The target is a helix-hairpin-helix protein from Bacillota, or possibly one domain of it: MANEVTMQQKIKVISKLTDSGCDTEKKLAKLDMPSILKIKGISIPDMNVIMKLQETSKSGKLYSYLCSGSDDIEKS

The starting binder is a nanobody, numbered sequentially along its chain: QLQLVESGGGLVQAGGSMRLSCAASGSVSGYFVGWHRQAPGKQRELVAAIDSDKILYDDSVKGRFTISRDNTKNTVYLQMNSLKVEDTAVYYCARGGDYDRNKLYWGQGTQVTVSS

Predicted starting complex, target first:
């Protein structure tokens, strides 16, 4: 039951984002949920990764998240 | 201003069924609505989503959970069948914003506890 998100899976999600034109952190921050749902080949795990990318980009932790196999998002 | 209120949670035996409701103070038609859950010690994660004519489920709930909506009541439902202990979590509904944002409006959550 462990669905650890690997770096490879994160890179695949980034590829889907860039293919849809979302290739900067500024665009990532503005991407809304309906647009995410319309990304070709999108799955729920992909959406969870995208939301995490948005969260970690906003908090300045994006690179750390990309480099890890897991994420310890805690207190706000 | 938008308010979302989840209801329908409680205690249920494994293999049982439960229906969650998310009542919105505004429209749910034409908006992204997602059901998320947060199990003890885990991060809150999306498990089911609906927007217009597209519905997605996480593989862990596909075939067991069904998301639906009643636009006349501004309510989104999550029908949960064949419940497992692993489904134990606080369930949250979230609706997308109107304009220009990835903003989500969240409810307060409803506890679902599945006992063996």
């Amino acid at each position: 039951m462990a669905n650890e998100v690997t770096m490879q899976q994160k890179i695949k999600v980034i590829s889907k984002l860039t293919d849809s034109g979302c290739d900067t952190e500024k665009k990532l921050a503005k991407l809304d949920m309906p647009s995410i749902l319309k990304i070709k080949g999108i799955s729920i795990p992909d959406m969870n990764v995208i939301m995490k990318l948005q969260e970690t980009s906003k908090s300045g932790k994006l690179y750390s998240y990309l480099c890890s196999g897991s994420d310890d998002i805690e207190k706000s | 201003q938008l308010q979302l209120v989840e209801s329908g949670g409680g205690l249920v035996q494994a293999g049982g069924s439960m229906r969650l409701s998310c009542a919105a103070s505004g429209s749910v038609s034409g908006y992204f609505v997602g059901w998320h859950r947060q199990a003890p010690g885990k991060q809150r994660e999306l498990v089911a989503a609906i927007d217009s004519d597209k519905i997605l489920y996480d593989d862990s709930v596909k075939g067991r959970f069904t998301i639906s909506r009643d636009n006349t009541k501004n309510t989104v439902y999550l029908q949960m069948n064949s419940l497992k202990v692993e489904d134990t979590a606080v369930y949250y509904c979230a609706r997308g914003g109107d304009y220009d944002r990835n903003k989500l409006y969240w409810g307060q959550g409803t506890q679902v506890t599945v006992s063996s």

The site is mostly helical. It offers the nonpolar target residues Met33, Pro34, Leu37, Ile44, Met47 and Met51, along with polar Asp32, Asn48 and Gln54. All structures and outcomes here are computed, not measured. Each trial edits the incumbent, the best binder so far.

## Trial 1: Phe32Val, Asp58Tyr

In CDR1, binder Phe32 rests against target Met33, Pro34, Leu37 and Met47. In CDR2, Asp58 meets target Ile44. What happens when the first shrinks and the second becomes aromatic?

Result: Predicted binding is greatly reduced, and no reliable pose emerges. Valine may leave the nonpolar patch uncovered, though either edit could be responsible.

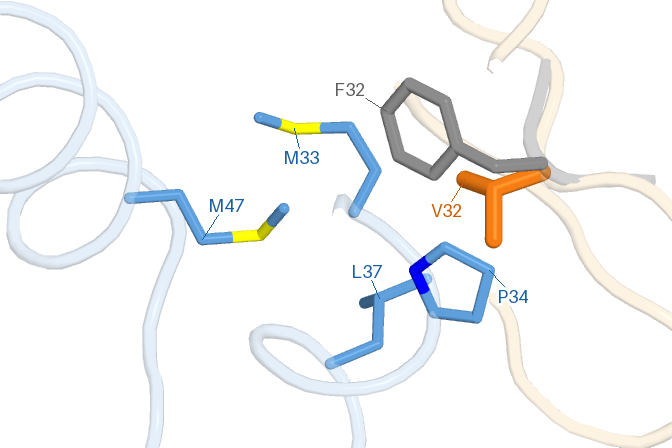
Phe32Val overlaid on the earlier pose, with the old side chain gray, the new orange, and target Met33, Pro34, Leu37 and Met47 blue. Throughout, dashed lines are the polar contacts of just the one model drawn; the text goes by what most predictions agree on, which may be fewer bonds.

## Trial 2: Lys54Leu, Lys103Pro

Binder Lys54, in CDR2, hydrogen-bonds to the backbone of target Leu37, while Lys103, in CDR3, has no stable contact. Can both lysines be replaced?

Result: The variant underperforms badly in silico and cannot be placed with confidence. Leucine's side chain cannot donate a hydrogen bond, and proline may distort CDR3.

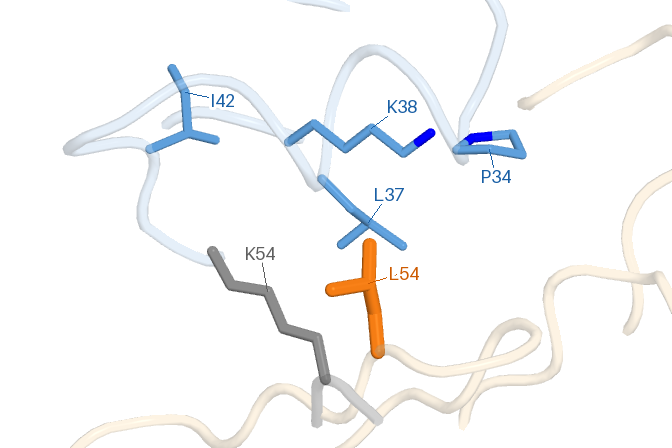
Lys54Leu beside target Leu37 and Lys38.

## Trial 3: Ala49Leu, Asp58Tyr

In the binder's CDR2, Ala49 grazes target Ile44 and Asp58 lies against it. How do larger side chains fare here?

Result: Predicted binding falls sharply, with no dependable pose. Crowding around target Ile44 is plausible, but neither edit is tested alone.

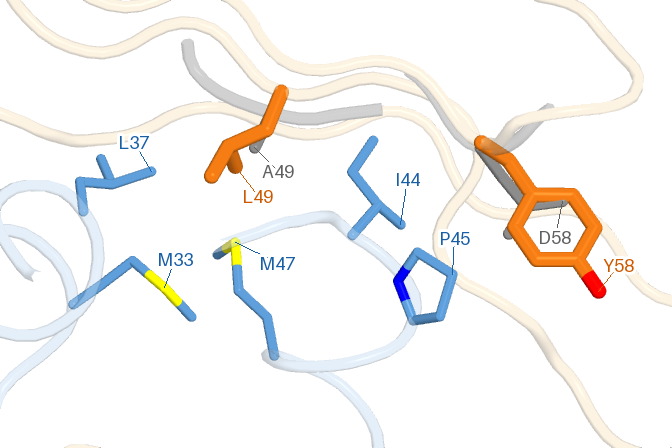
Ala49Leu and Asp58Tyr near target Leu37, Ile44 and Met47.

## Trial 4: Asp51Ile, Tyr57Ala, Asn102Met

In CDR2, binder Asp51 contacts target Leu37 and Tyr57 brushes target Ile44. In CDR3, Asn102 hydrogen-bonds to target Gln54. What if all three become nonpolar?

Result: The design falls far behind the incumbent in silico, and its placement is uncertain. Losing the asparagine's hydrogen bond is one possible cause among several.

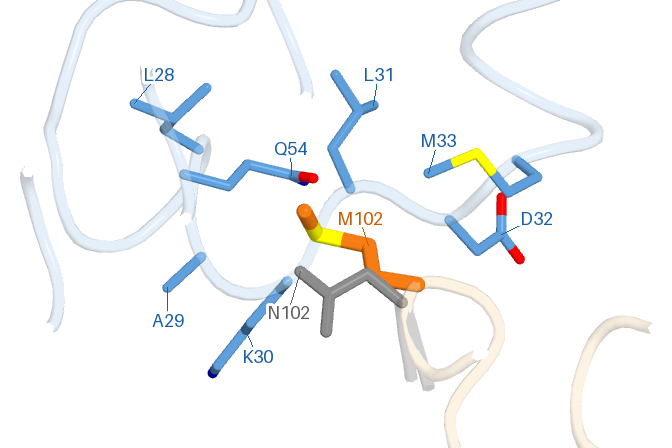
Asn102Met overlaid on the earlier pose, near target Asp32 and Gln54.

## Trial 5: Phe32Ser, Asp58Met, Asn102Asp

Binder Phe32 covers the patch around target Met33, while binder Asp58 and Asn102 touch target Ile44 and Gln54, respectively. What follows from changing all three?

Result: Predicted binding drops steeply, and no convincing complex forms. Serine may be too small for the patch, and the new aspartate may repel target Asp32.

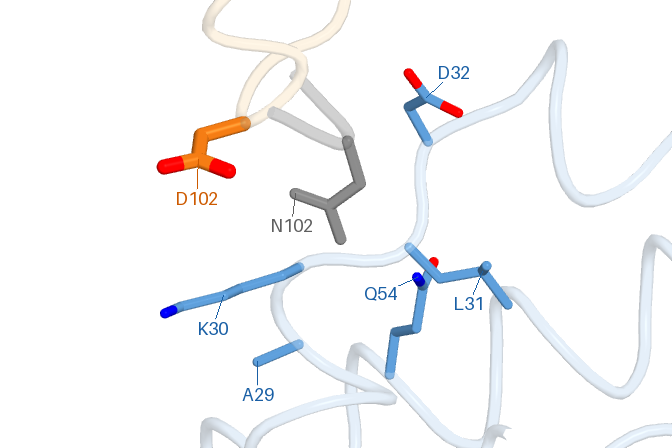
Asn102Asp overlaid on the earlier pose, near target Asp32 and Gln54.

## Trial 6: Phe32Asp

Can a carboxylate replace the binder ring that touches target Met33, Pro34, Leu37 and Met47?

Result: This single edit greatly reduces predicted binding and leaves no reliable pose. A charge is costly to bury among nonpolar side chains, which probably compounds the loss of the ring.

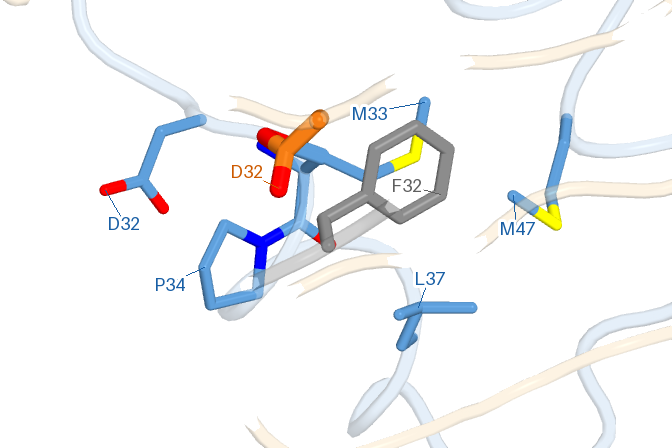
Phe32Asp facing target Met33, Pro34, Leu37 and Met47.

## Trial 7: Phe32Tyr, Tyr99Lys

Binder Phe32 sits on that same patch, while Tyr99, in CDR3, makes no lasting contact. What comes of adding a hydroxyl to one and making the other lysine?

Result: Predicted binding is improved, and both edits enter the incumbent. Binder Tyr32 contacts target Met33 and Pro34, Lys99 stays unengaged, and binder Arg101 now leans on target Asp32. Tyrosine preserves an aromatic face and lysine may complement that aspartate's charge, but their contributions cannot be separated.

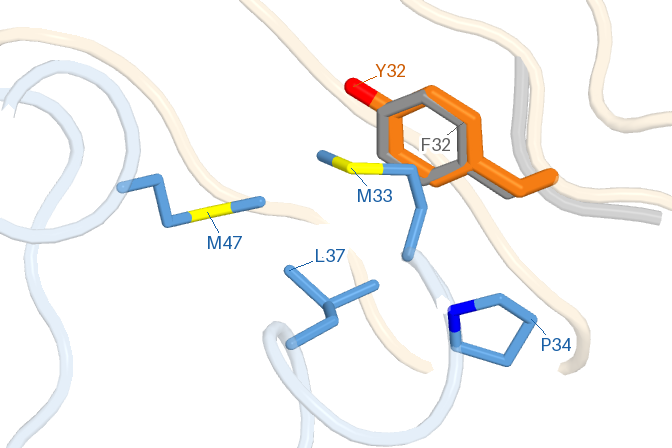
Phe32Tyr facing target Met33, Pro34, Leu37 and Met47.

## Trial 8: Val33Met, Asn102Pro

Binder Val33, in CDR1, has no consistent contact. Binder Asn102 hydrogen-bonds to the backbone of target Ala29 and touches target Asp32. What do methionine and proline change?

Result: Predicted binding is essentially unchanged, so the incumbent stays. The new methionine finds no steady partner, while Pro102 meets target Ala29 and Gln54. Target Asp32 trades packing with binder Arg101 for a backbone hydrogen bond with binder Asp100, bringing like charges close. Gains and losses may cancel.

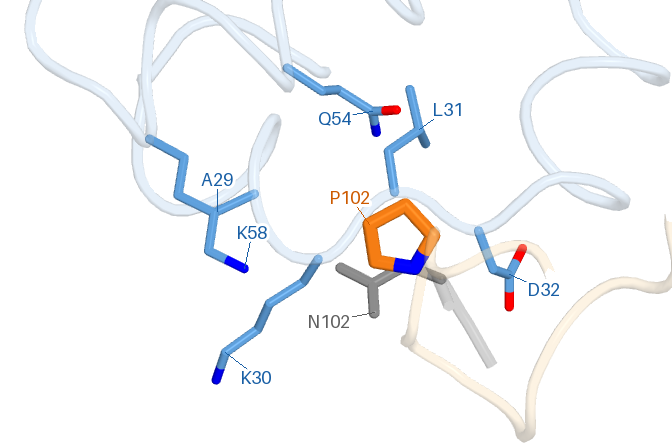
Asn102Pro among target Ala29, Asp32 and Gln54.

## Trial 9: Ala49Ile, Arg101Lys

Binder Ala49 now just reaches target Leu37, and Arg101 forms a salt bridge with target Asp32. What is the effect of more bulk and a different cation?

Result: The variant underperforms in silico. Ile49 gains target Leu37, Ile44 and Met47, but binder Asp51 and Leu56 lose contacts, and Lys101 only skims target Asp32. The added bulk may displace its neighbours, and the lost salt bridge may also count.

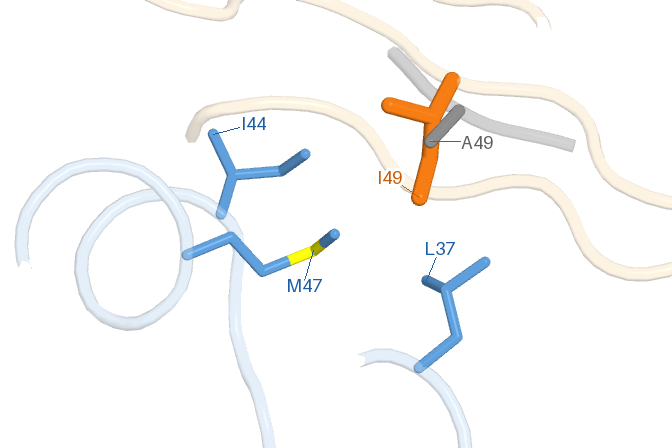
Ala49Ile beside target Leu37, Ile44 and Met47.

## Trial 10: Lys54Gly

Binder Lys54 lies along target Leu37 and hydrogen-bonds to its backbone. What happens without this side chain?

Result: Predicted binding is severely reduced, with no trustworthy pose. The lysine's contacts probably matter, although glycine could also loosen CDR2.

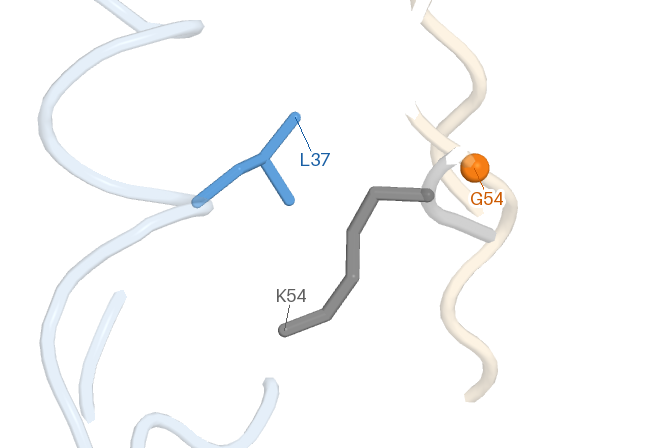
Lys54Gly next to target Leu37.

## Trial 11: Tyr32Phe, Leu104Ile

Binder Tyr32 touches target Met33 and Pro34, and Leu104, in CDR3, touches the same methionine. How do two conservative edits fare?

Result: The design underperforms by a wide margin in silico and has no clear placement. Phenylalanine supports a pose in the starting design, so suspicion falls on isoleucine's branching near the backbone, though the hydroxyl may matter too.

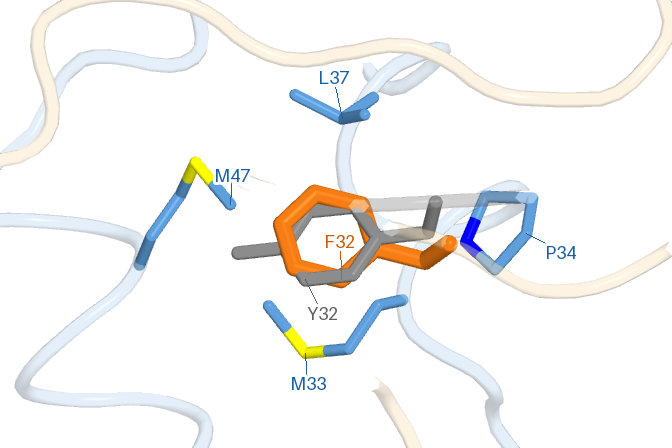
Tyr32Phe beside target Met33 and Pro34.

## Trial 12: Tyr57Leu, Asp98Glu, Asn102Pro

Binder Tyr57 grazes target Ile44, Asp98 in CDR3 has no regular partner, and Asn102 engages target Ala29 and Asp32. What does this combination do?

Result: It outperforms the incumbent in silico, and all three edits carry forward. Leu57 and Glu98 lightly touch target Ile44 and Asp32, respectively. Pro102 meets target Gln54, and binder Tyr32 reaches target Met47. Target Asp32 again swaps binder Arg101 for Asp100. Since proline brings no net gain in trial 8, the other edits may contribute.

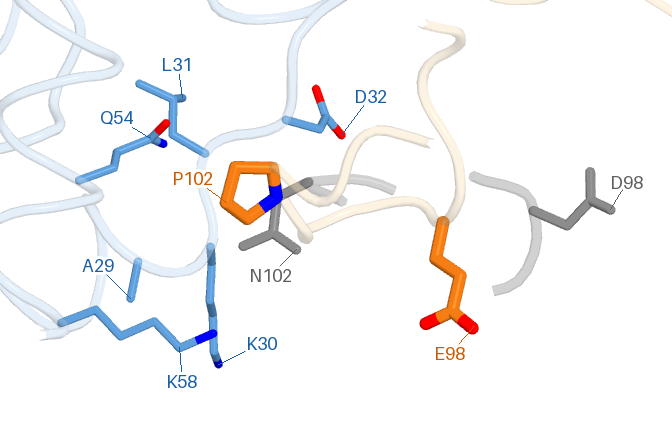
Asn102Pro and Asp98Glu near target Ala29, Asp32 and Gln54.

## Trial 13: Leu57Met, Leu104Val

Binder Leu57 brushes target Ile44, and Leu104 presses on target Met33. Can other nonpolar residues serve?

Result: Predicted binding is reduced. Met57 remains marginal, while Val104 scarcely reaches target Met33, making the shorter side chain the likelier cause.

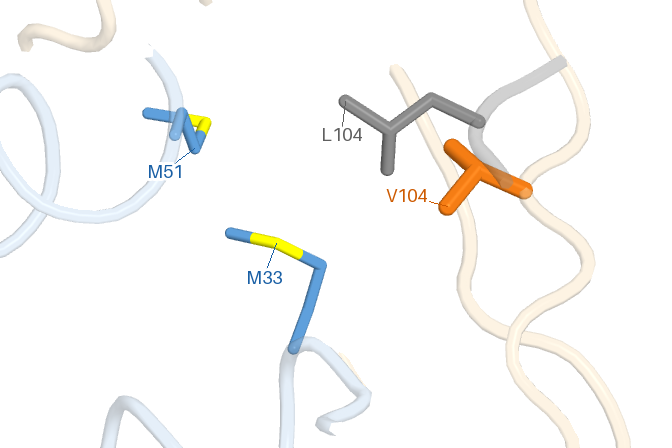
Leu104Val near target Met33 and Met51.

## Trial 14: Leu104Tyr

What if binder Leu104, against target Met33, grows into an aromatic residue?

Result: Predicted binding is greatly reduced. Tyr104 keeps that contact, but binder Leu46 loses target Met51 and binder Pro102 loses target Gln54. The ring may wedge the surfaces apart.

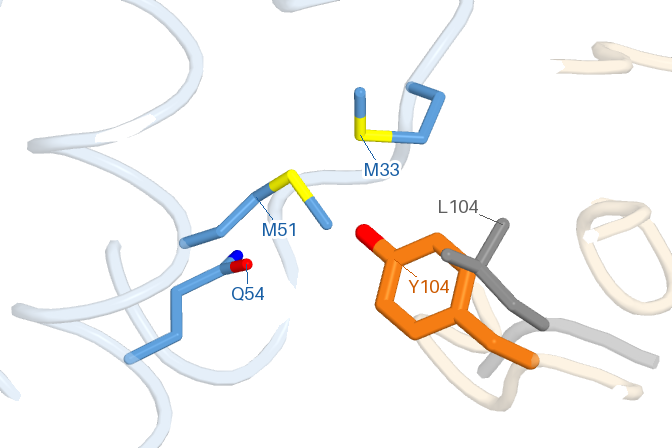
Leu104Tyr among target Met33, Met51 and Gln54.

## Trial 15: Lys54Asn, Leu56Ile, Lys99Arg

Binder Lys54 rests on target Leu37, Leu56 in CDR2 spans target Leu37, Ile42, Ser43 and Ile44, and Lys99 skims target Asp32. How do their replacements compare?

Result: The variant underperforms in silico. Asn54 has no stable contact, Ile56 exchanges target Ile42 for Met47, and Arg99 stays peripheral. Lost reach at position 54 would fit the glycine result, but is not isolated here.

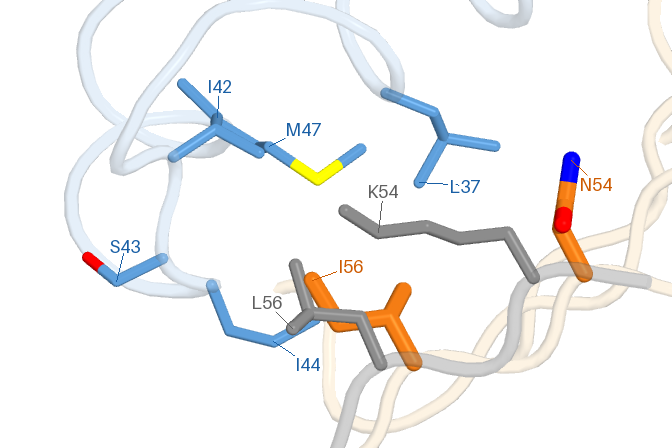
Leu56Ile and Lys54Asn near target Leu37, Ile42, Ile44 and Met47.

## Trial 16: Arg101Ser

Binder Arg101 now makes only glancing contact with target Lys30, Leu31 and Asp32. What does a small, neutral residue do here?

Result: Predicted binding is improved, and this variant becomes the incumbent. Ser101 touches the same residues just as lightly, but binder Pro102 gains target Ala29 and Lys30. Removing bulk and positive charge near target Lys30 may let the loop settle closer.

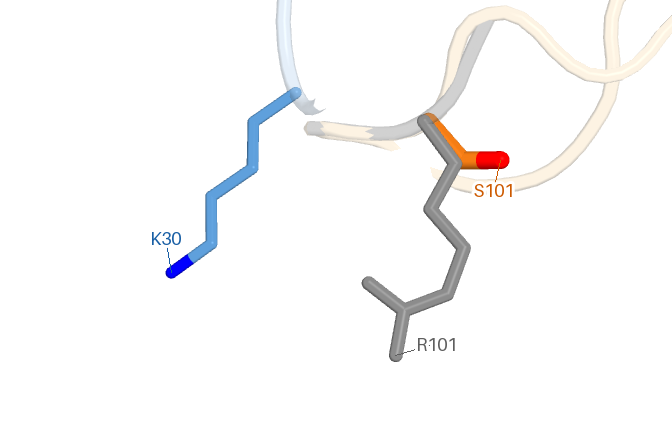
Arg101Ser beside target Lys30.

## Trial 17: Lys54Arg, Leu57Tyr, Ser101Asn

Binder Lys54 contacts target Leu37, Leu57 grazes target Ile44, and Ser101 brushes target Lys30 through Asp32. What if each grows?

Result: Predicted binding declines. Arg54 hydrogen-bonds to the backbone of target Leu37, while Tyr57 and Asn101 remain marginal. Binder Tyr32 gains target Leu37, and binder Asp51 loses target Pro34. These mixed changes do not clearly explain the outcome.

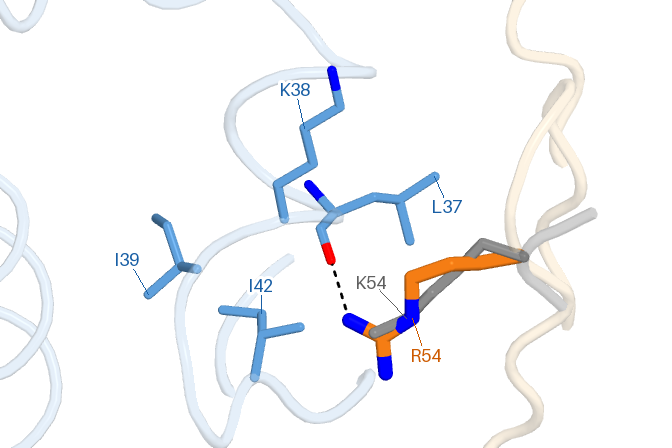
Lys54Arg near target Leu37, Lys38 and Ile42.

## Trial 18: Leu56Val, Asp58Leu, Ser101Tyr

Binder Leu56 covers target Leu37 and Ile42 through Ile44, Asp58 also meets target Ile44, and Ser101 skims target Lys30 through Asp32. What follows from shrinking the first and enlarging the others?

Result: The design underperforms heavily in silico. Val56 keeps only target Leu37 and Ile44, Leu58 still meets target Ile44, and Tyr101 grazes target Asp32. Target Leu37 gains binder Tyr32 and Asp51 but loses Lys54, and Tyr32 leaves target Met47. Thinner coverage at position 56 may shift the interface, though any of the edits could contribute.

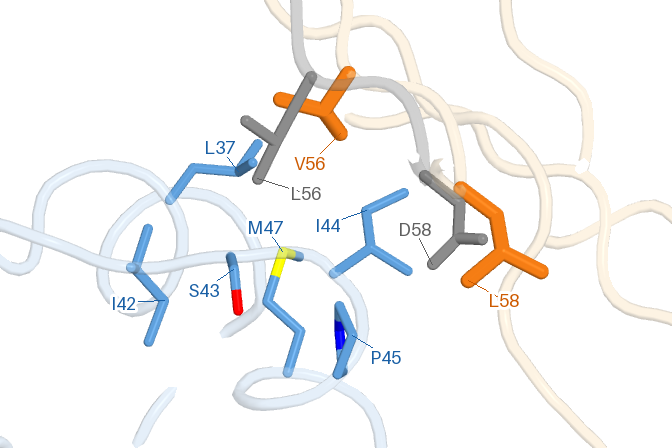
Leu56Val and Asp58Leu near target Leu37, Ile42, Ser43 and Ile44.

## The resulting design

The best design comes from trial 16: QLQLVESGGGLVQAGGSMRLSCAASGSVSGYYVGWHRQAPGKQRELVAAIDSDKILLDDSVKGRFTISRDNTKNTVYLQMNSLKVEDTAVYYCARGGEKDSPKLYWGQGTQVTVSS

It carries Phe32Tyr, Tyr57Leu, Asp98Glu, Tyr99Lys, Arg101Ser and Asn102Pro. It far outperforms the start in silico, with a confidently modelled interface.

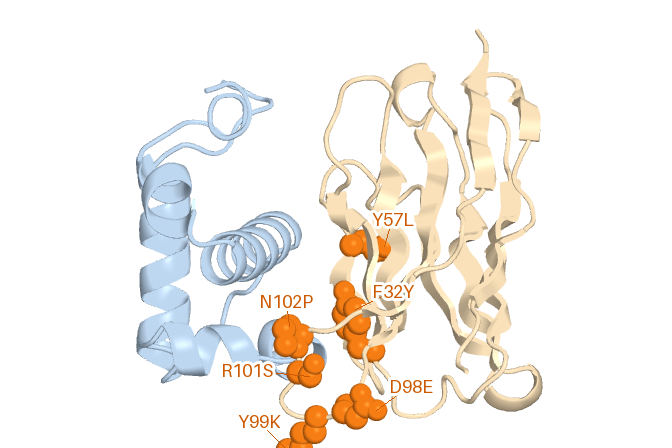
The final complex, with the target pale blue, the binder pale orange and side chains that differ from the start as orange spheres.

The predictions favor closely fitted nonpolar cover for this target. That means an aromatic residue at binder position 32, tyrosine in the best design, over target Met33, Pro34 and Met47. It also means leucine at 56, spanning target Leu37 and Ile44, and leucine at 104 against target Met33. Binder framework residues Leu46 and His36 both contact target Met51, though no trial tests them.

Around this core, the models prefer binder Lys54 against target Leu37, and serine over arginine at 101 when Pro102 follows, lying against target Ala29, Lys30 and Gln54.

The clearest things to avoid in the binder are aspartate at 32, glycine at 54 and tyrosine at 104, each of which alone sharply reduces predicted binding. Larger residues at 49 or 58, and valine or isoleucine at 56 or 104, also look unfavorable, although that evidence comes only from combined edits.